A nanobody on a BsuPI domain protein, one mutation at a time

Our target was an intracellular proteinase inhibitor BsuPI domain-containing protein from Micrococcaceae, and the binder was a nanobody, a single small antibody domain. Every structure and every binding outcome I describe came out of a structure prediction model; nothing here was measured at the bench. Residues are numbered sequentially along each chain.

Target sequence: MLSSTDKKNYASGEKPVLTLTVTNAGTVPCVLNVGTSQQEFTVTSGNDRVFSTTDCLAKPSDVNLEIAAGKSETAKFTWDRVRSTPGCSPVNAKPSPGTYVFTAKLGDVESNRSVFDLD

Starting nanobody: QVQLQESGGGLVQAGGSLRLSCAASGTVSDILLVGWYRQAPGKERELVAGIYSNGITLYADSVKSRFTISRDNAKNTVYLQMNSLKPEDTAVYYCAALLYSDPNRFYWGQGTQVTVSS

Structure prediction before any mutation:
């Protein structure tokens, strides 16, 4: 699983696009659960947990998709540069300028770390 | 129950653009995922793009840099912006939804034809 961002630096007001790519490297089609029960996009800064797509997830669900041999599926999330908390409690604080890290999970598998800066 | 109405299909020259719309009605608060599938003659129906209720989007490898899926929650409408169209994108495009109450059963629209000429 490969994580990436569309840029390494984001100007004030620009929204990062967080990308996870999953590739079927095998020789036959495979079925993968890509539902909200399995996926999480997380943004951190040092020890600060800034945002997760699971924080405001109302109902986790399973979605089984077939990926053809040698093909990839790409998941993207445009991050609004906001904080979130588990359980979807309201948060008014905005992320400060600085260095941030994107990681993604699909089931038990974690992506590489993608580093980017916010102005 | 959810009803889906596609629009925006048509004939376009290669390199051109189209925007498909999928308007949802009924129990729209129960929607987990809205996606676009396509079926060319003699081929199986394939995923093109999808958008989850949490905002995560999915793209098939063949379209990921050219197509953009988006949602307008106020209008309960999902859009597929198709740029840099190629003749191989010619197909009937179907809007489909999964619901929280029955996440294993797709609800399908009737489809809209997209034809890309060289």
């Amino acid at each position: 699983m490969l994580s990436s961002t569309d840029k390494k630096n984001y100007a004030s007001g620009e929204k990062p696009v967080l990308t996870l790519t999953v590739t079927n490297a095998g020789t036959v089609p495979c079925v993968l659960n890509v539902g909200t029960s399995q996926q999480e996009f997380t943004v951190t800064s040092g020890n600060d947990r800034v945002f997760s797509t699971t924080d405001c997830l109302a109902k986790p669900s399973d979605v089984n998709l077939e990926i053809a041999a040698g093909k990839s599926e790409t998941a993207k999330f445009t991050w609004d540069r906001v904080r979130s908390t588990p359980g979807c409690s309201p948060v008014n604080a905005k992320p400060s300028p600085g260095t941030y890290v994107f990681t993604a999970k699909l089931g038990d598998v974690e992506s590489n770390r993608s580093v980017f800066d916010l102005d | 129950q959810v009803q889906l109405q596609e629009s925006g299909g048509g004939l376009v020259q290669a390199g051109g653009s189209l925007r498909l719309s999928c308007a949802a009605s009924g129990t729209v608060s129960d929607i987990l995922l809205v996606g676009w599938y396509r079926q060319a003659p003699g081929k199986e129906r394939e995923l093109v793009a999808g958008i989850y209720s949490n905002g995560i989007t999915l793209y098939a490898d063949s379209v990921k840099s050219r197509f953009t899926i988006s949602r307008d929650n106020a209008k309960n409408t999902v859009y597929l912006q198709m740029n840099s169209l190629k003749p191989e994108d010619t197909a009937v495009y179907y809007c489909a939804a999964l619901l929280y109450s029955d996440p294993n059963r797709f609800y399908w629209g009737q489809g809209t034809q997209v034809t890309v000429s060289s």

Let me show you how the starting design was predicted to sit. The second binding loop, CDR2, did much of the work, lying along the target stretch from S72 to F77. The backbones of the binder's T57 and Y59 hydrogen-bonded with those of the target's K76 and T74, and T57's side chain also bonded to K76's backbone. Nearby, the binder's Y52 side chain hydrogen-bonded to the backbone of the target's V34 and rested on T36, I56 sat among the target's Q39, F41, T53 and F77, and L58 lay against A75. Just past the loop, the binder's D61 and K64 touched the target's S72 and T74. From CDR1, L32 met the target's S61 and V63. From CDR3, L98 also met V63, while Y100 covered K59. Each mutant was compared with the incumbent, meaning the best design so far, and replaced it only if it ranked better.

It was the L98R mutant whose binding to the target was assessed first, and that binding was predicted to be weaker than the incumbent's. L98 sits in CDR3, where its greasy side chain had rested on the target's V63. With R98 the model did not settle on a trustworthy placement, so the new contacts can't be read. A plausible reason is that a positive charge is a poor partner for a nonpolar valine. The starting design stayed the incumbent.

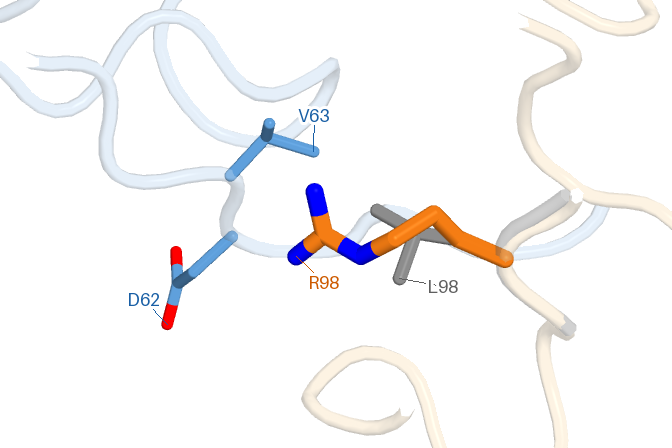
The L98R mutation, laid onto the earlier design's pose, with the old side chain in gray, the new one in orange and the target's D62 and V63 in blue. In every panel, a dashed line is a polar contact in that particular model; a bond that most other predictions lack is treated as absent in the text.

Next came L98M, at the same CDR3 position. The mutant's engagement with the target likely faded. Methionine is nonpolar and uncharged, as leucine is, so charge can't be the story here. The old contact was again the one with the target's V63, and M98 had no reliably predicted position to replace it. The contacts don't explain the result; perhaps the difference in side-chain shape mattered. The incumbent was unchanged.

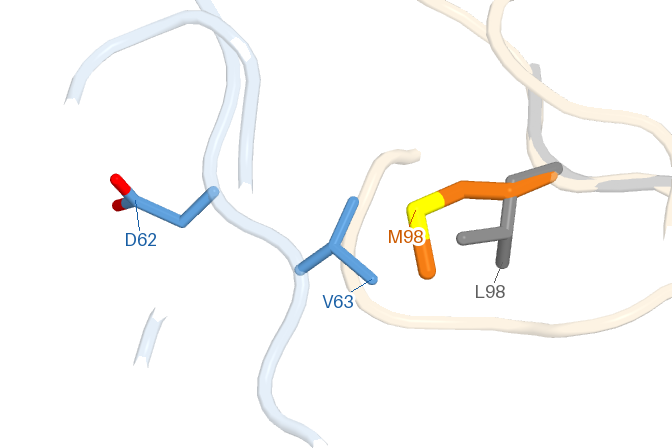
The L98M mutation, with the target's D62 and V63.

Then I56W, in CDR2. Here's the takeaway: predicted binding deteriorated. In the incumbent, I56 nestled among the target's Q39, F41, T53 and F77, a mixed neighborhood with two large aromatic rings. Tryptophan is nonpolar too, but far larger, and the model gave no dependable placement for it. My inference is that bulk was the trouble, with too little room for the big ring system. The mutation was dropped.

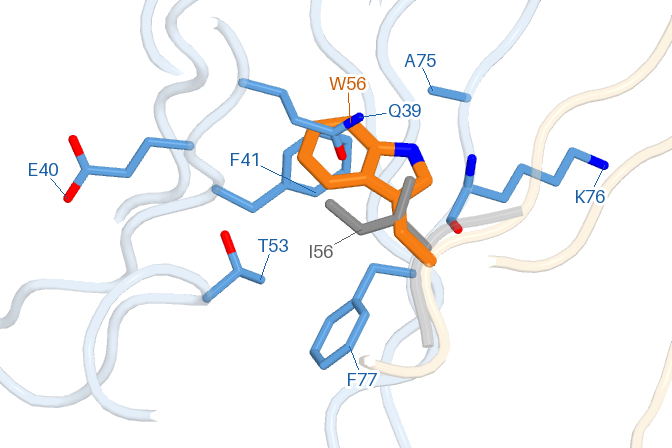
The I56W mutation, laid onto the earlier design's pose, with the target's Q39, E40, F41, T53, A75, K76 and F77.

The log entry for Y59I, also in CDR2, read: binder likely looser than the incumbent. Y59 had done two things, pairing backbone to backbone with the target's T74 and laying its side chain against K76. Isoleucine's pose was too uncertain to say which of these survived. It does lack tyrosine's aromatic ring, which may have been the better partner for the long, charged lysine. Y59 stayed.

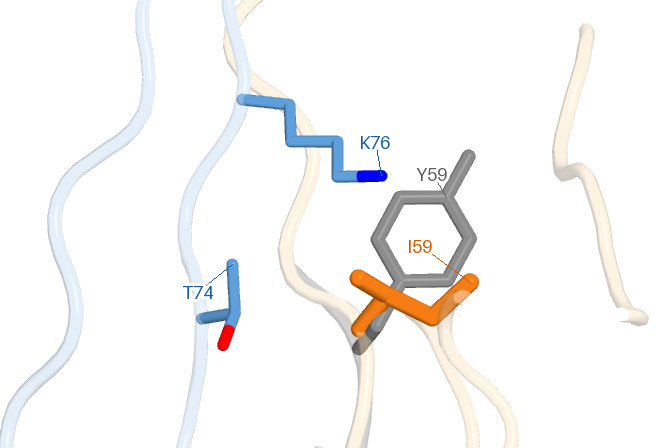
The Y59I mutation, with the target's T74 and K76.

It was the Y52F mutant whose binding was assessed next, and that binding was predicted to be stronger than the incumbent's. This CDR2 mutation removes only a hydroxyl group. With it went the side chain's hydrogen bond to the backbone of the target's V34. In exchange, F52 was predicted to lie against V34, G35, T36 and V63, a broader contact than Y52 had made with T36. Nearby, the binder's N54 also picked up a hydrogen bond to the target's Q39. The likely reason is that a fully nonpolar ring suited this valine-lined patch better. Y52F was carried forward, and the incumbent now had F52.

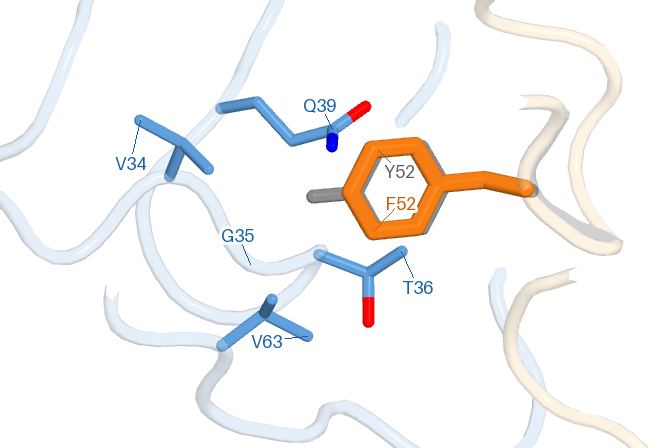
The Y52F mutation, with the target's V34, G35, T36, Q39 and V63.

On that new background came L58F, again in CDR2. The mutant's engagement with the target likely faded, and by a wide margin. L58 had rested on the target's small A75. F58 was not placed with any confidence, so its contacts tell us little. Phenylalanine is nonpolar like leucine but larger, so crowding is a reasonable guess. L58 was kept.

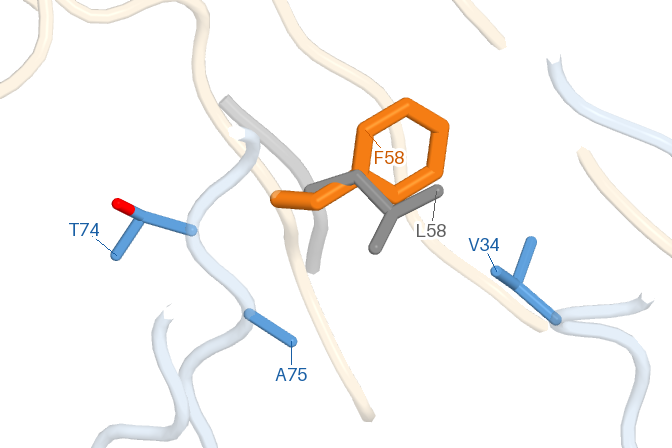
The L58F mutation, with the target's V34, T74 and A75.

Position 59 returned with Y59V. Here's the takeaway: predicted binding deteriorated. This time the pose was readable, and it was instructive. V59 kept the backbone pairing with the target's T74, but the side chain's contact with K76 was gone. Valine is probably just too small to cover that lysine as tyrosine did. So the backbone bond alone did not preserve the predicted binding, and the incumbent held its place.

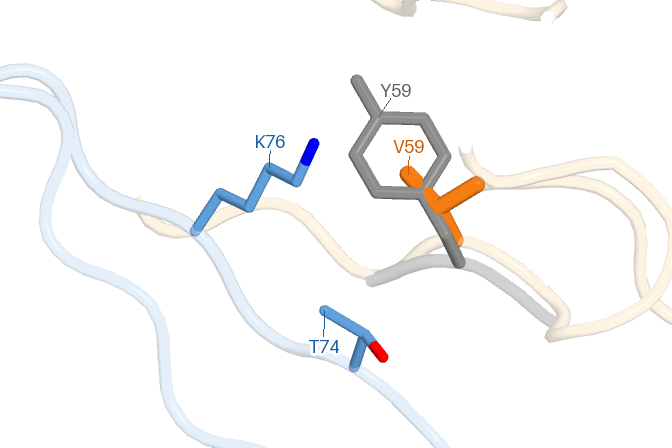
The Y59V mutation, with the target's T74 and K76.

The log entry for I56V, in CDR2, read: binder likely tighter than the incumbent. Valine is isoleucine with a little less bulk. V56 still sat against the target's Q39, F41 and F77, though it let go of T53. A slightly smaller nonpolar side chain may simply have fitted this pocket more comfortably, which would agree with the poor showing of tryptophan there. I56V was carried forward, so the incumbent now had F52 and V56.

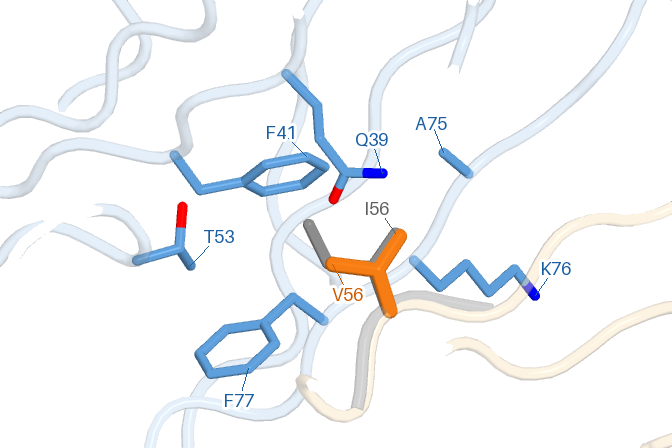
The I56V mutation, with the target's Q39, F41, T53, A75, K76 and F77.

It was the N54Y mutant whose binding was assessed next, and that binding was predicted to be much weaker than the incumbent's. N54, in CDR2, had been hydrogen-bonded to the target's Q39. Y54 has a hydroxyl that could in principle bond, but it comes on a far bulkier side chain, and the model found no convincing place for it. Losing a compact polar group beside Q39 is the likeliest explanation. N54 stayed.

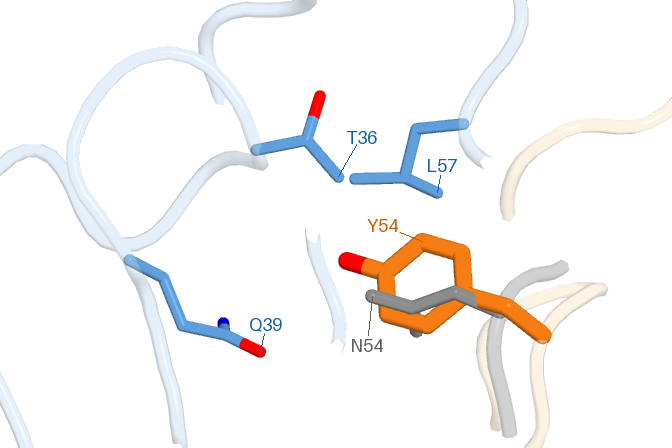
The N54Y mutation, with the target's T36, Q39 and L57.

Then L58Y, back at the CDR2 position facing the target's A75. The mutant's engagement with the target likely faded, again by a wide margin. The leucine had lain against A75; the tyrosine's position could not be predicted reliably. Like phenylalanine, tyrosine brings a large ring, so the same inference of crowding applies, though the contacts can't confirm it. The incumbent was unchanged.

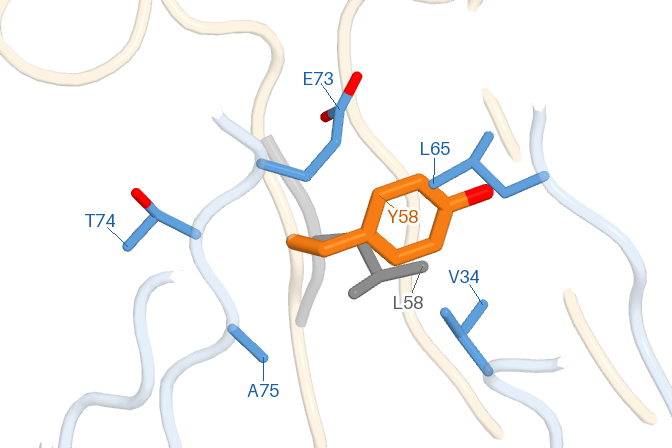
The L58Y mutation, with the target's V34, L65, E73, T74 and A75.

Next was Y59R. Here's the takeaway: predicted binding deteriorated badly. R59 kept its backbone pairing with the target's T74, just as valine had. But where tyrosine had covered K76, arginine put a positive charge close to that positively charged lysine. Repulsion between like charges is the natural inference, on top of the lost aromatic contact. Y59 remained.

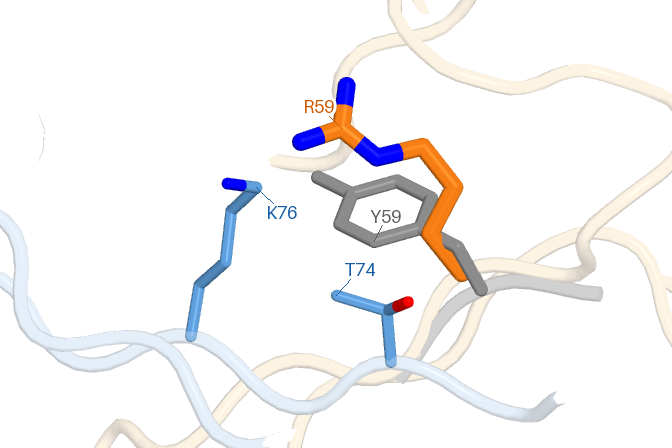
The Y59R mutation, with the target's T74 and K76.

The log entry for Y100G, in CDR3, read: binder likely looser than the incumbent. Y100 had covered the target's K59. Glycine has no side chain to do that, and only a marginal touch remained. Interestingly, the binder's D30 was now predicted to form a salt bridge with that same K59, yet the mutant still ranked worse. The new charge pair apparently did not make up for the missing tyrosine. Y100 was kept.

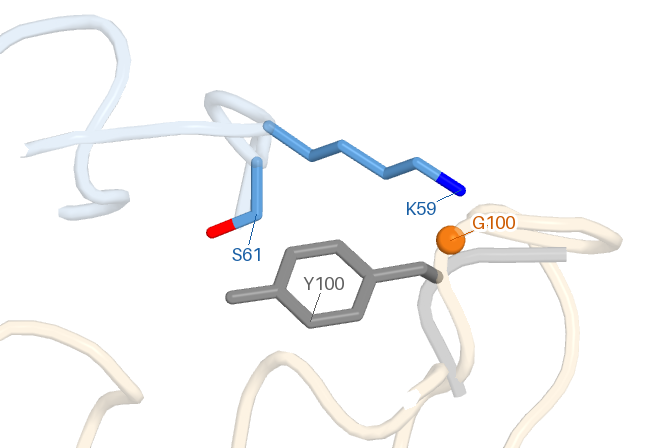
The Y100G mutation, with the target's K59 and S61.

It was the V34M mutant whose binding was assessed next, and that binding was predicted to be stronger than the incumbent's. Mind the numbering here: this is the binder's own V34, in CDR1, not the target's V34. It had no steady contact with the target before the mutation, and M34 had none after it. The contacts therefore don't explain the gain. An indirect effect, with the longer side chain supporting its neighbors within the nanobody, is possible but not shown. V34M was carried forward, joining F52 and V56 in the incumbent.

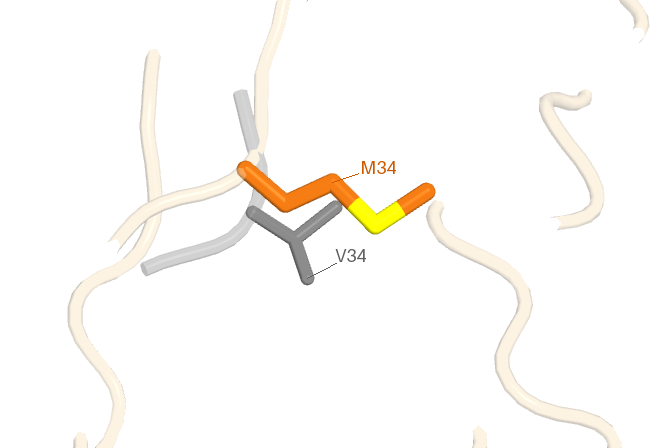
The V34M mutation, with no target residue close enough to be drawn.

L58F then came up again, now on a background that also had V56 and M34. The mutant's engagement with the target likely faded, once more by a wide margin. This time F58 could be placed, lying against the target's L65 as well as A75. So it gained a nonpolar neighbor and still ranked far worse. More contact was evidently not better contact, and strain from the larger ring remains the best guess. L58 stayed.

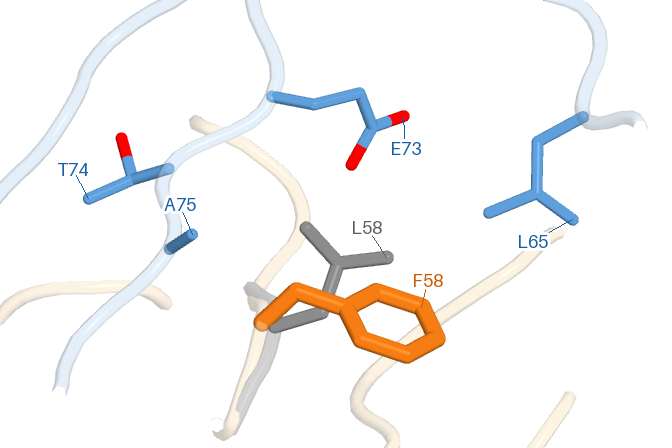
The L58F mutation on the later background, with the target's L65, E73, T74 and A75.

Next, L33R, in CDR1. Here's the takeaway: predicted binding deteriorated badly. L33 had made only a glancing contact with the target's V63, and R33 was not confidently positioned. The old contact is too slight to account for so large a drop. A charge introduced close to a nonpolar valine may have contributed, but that is as far as the evidence goes. The incumbent held.

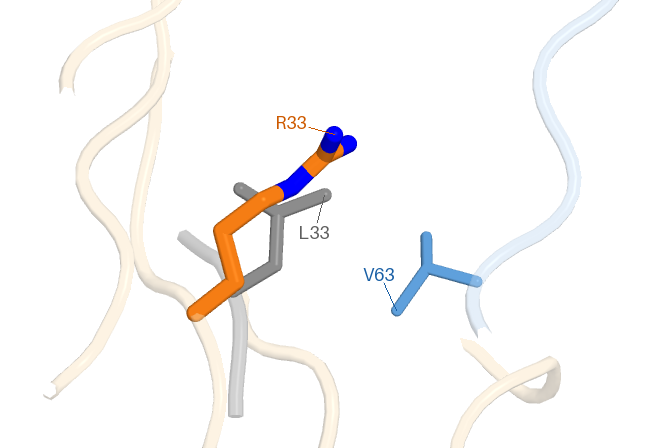
The L33R mutation, with the target's V63.

The log entry for F52Y, which put the original CDR2 tyrosine back, read: binder likely much looser than the incumbent. F52 had been resting on the target's V34, T36 and V63. Y52 had no reliable pose on this background, so we can't say whether its old hydrogen bond re-formed. The direction matches the earlier gain from Y52F, and the inference is the same: a polar hydroxyl suits this nonpolar patch poorly. F52 stayed.

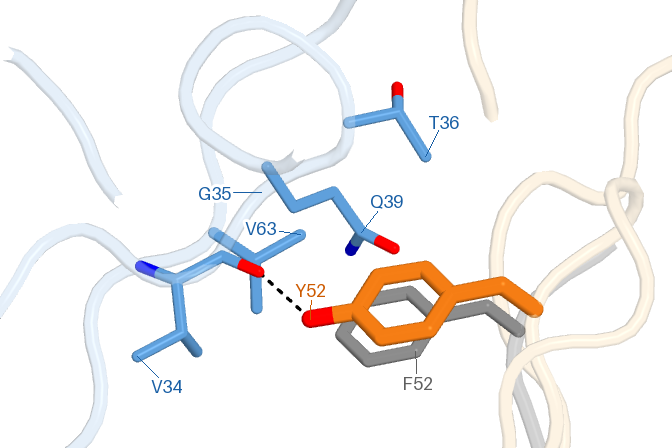
The F52Y mutation, with the target's V34, G35, T36, Q39 and V63.

It was the F52N mutant whose binding was assessed next, and that binding was predicted to be much weaker than the incumbent's. The same contacts with the target's V34, T36 and V63 were at stake, and N52 had no dependable placement. Asparagine is small and polar, so it offers neither the ring nor the nonpolar surface of phenylalanine. That probably explains the drop. The incumbent was unchanged.

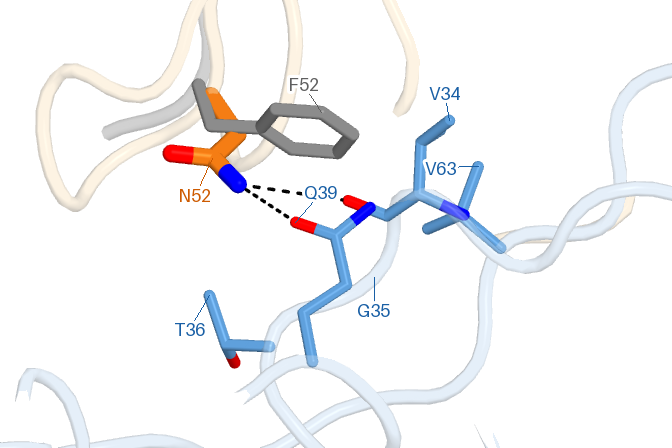
The F52N mutation, with the target's V34, G35, T36, Q39 and V63.

That was the last mutant, and it left the incumbent as the overall best: the starting design plus Y52F+I56V+V34M.

Final nanobody: QVQLQESGGGLVQAGGSLRLSCAASGTVSDILLMGWYRQAPGKERELVAGIFSNGVTLYADSVKSRFTISRDNAKNTVYLQMNSLKPEDTAVYYCAALLYSDPNRFYWGQGTQVTVSS

Its predicted binding ranked far better than the starting design's, and the model was confident of the interface. N54 now rested on the target's T36 besides bonding to Q39. D61 paired backbone to backbone with the target's S72, K64's backbone bonded to K76, and Y100 reached S61 as well as K59. Those extra contacts appeared with all three mutations present, so I can't assign them to any one.

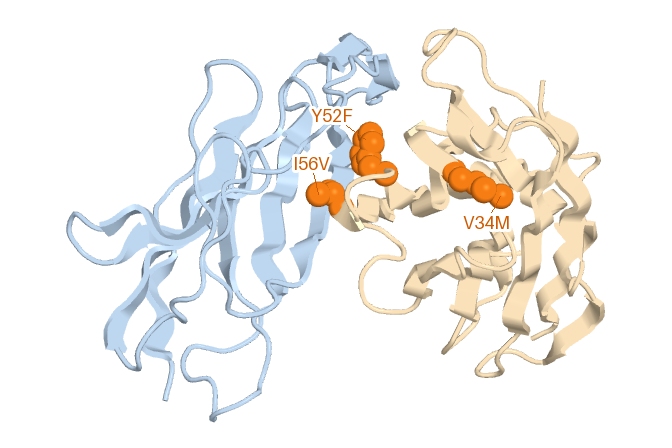
The whole final complex, with the target in pale blue, the binder in pale orange and the side chains that differ from the start as orange spheres.

So what does this target want from a binder? The predictions favor a CDR2 that runs along the target's S72 to F77 stretch, with backbone pairing at T57 and Y59. At 52 they favor phenylalanine against V34, T36 and V63, over both tyrosine and asparagine. At 54 they favor a compact asparagine near Q39, and at 56 a modest nonpolar side chain, with valine ahead of isoleucine and tryptophan a poor choice. At 58 they favor leucine against A75, and large rings are best avoided. At 59 they favor tyrosine over K76: valine and isoleucine fell short, and arginine, which adds a like charge, did far worse.

Outside CDR2, the predictions favor leucine at 98 beside V63, where even methionine lost ground, and tyrosine at 100 over K59. They disfavor arginine at 33. Methionine at 34 helped for reasons the contacts don't reveal. L32, T57, D61 and K64 also touch the target, but they were never mutated, so their importance is inferred from contacts alone. The broad lesson is to match nonpolar surface with nonpolar side chains of the right size, keep positive charge away from K76, and not assume that an added contact means better binding.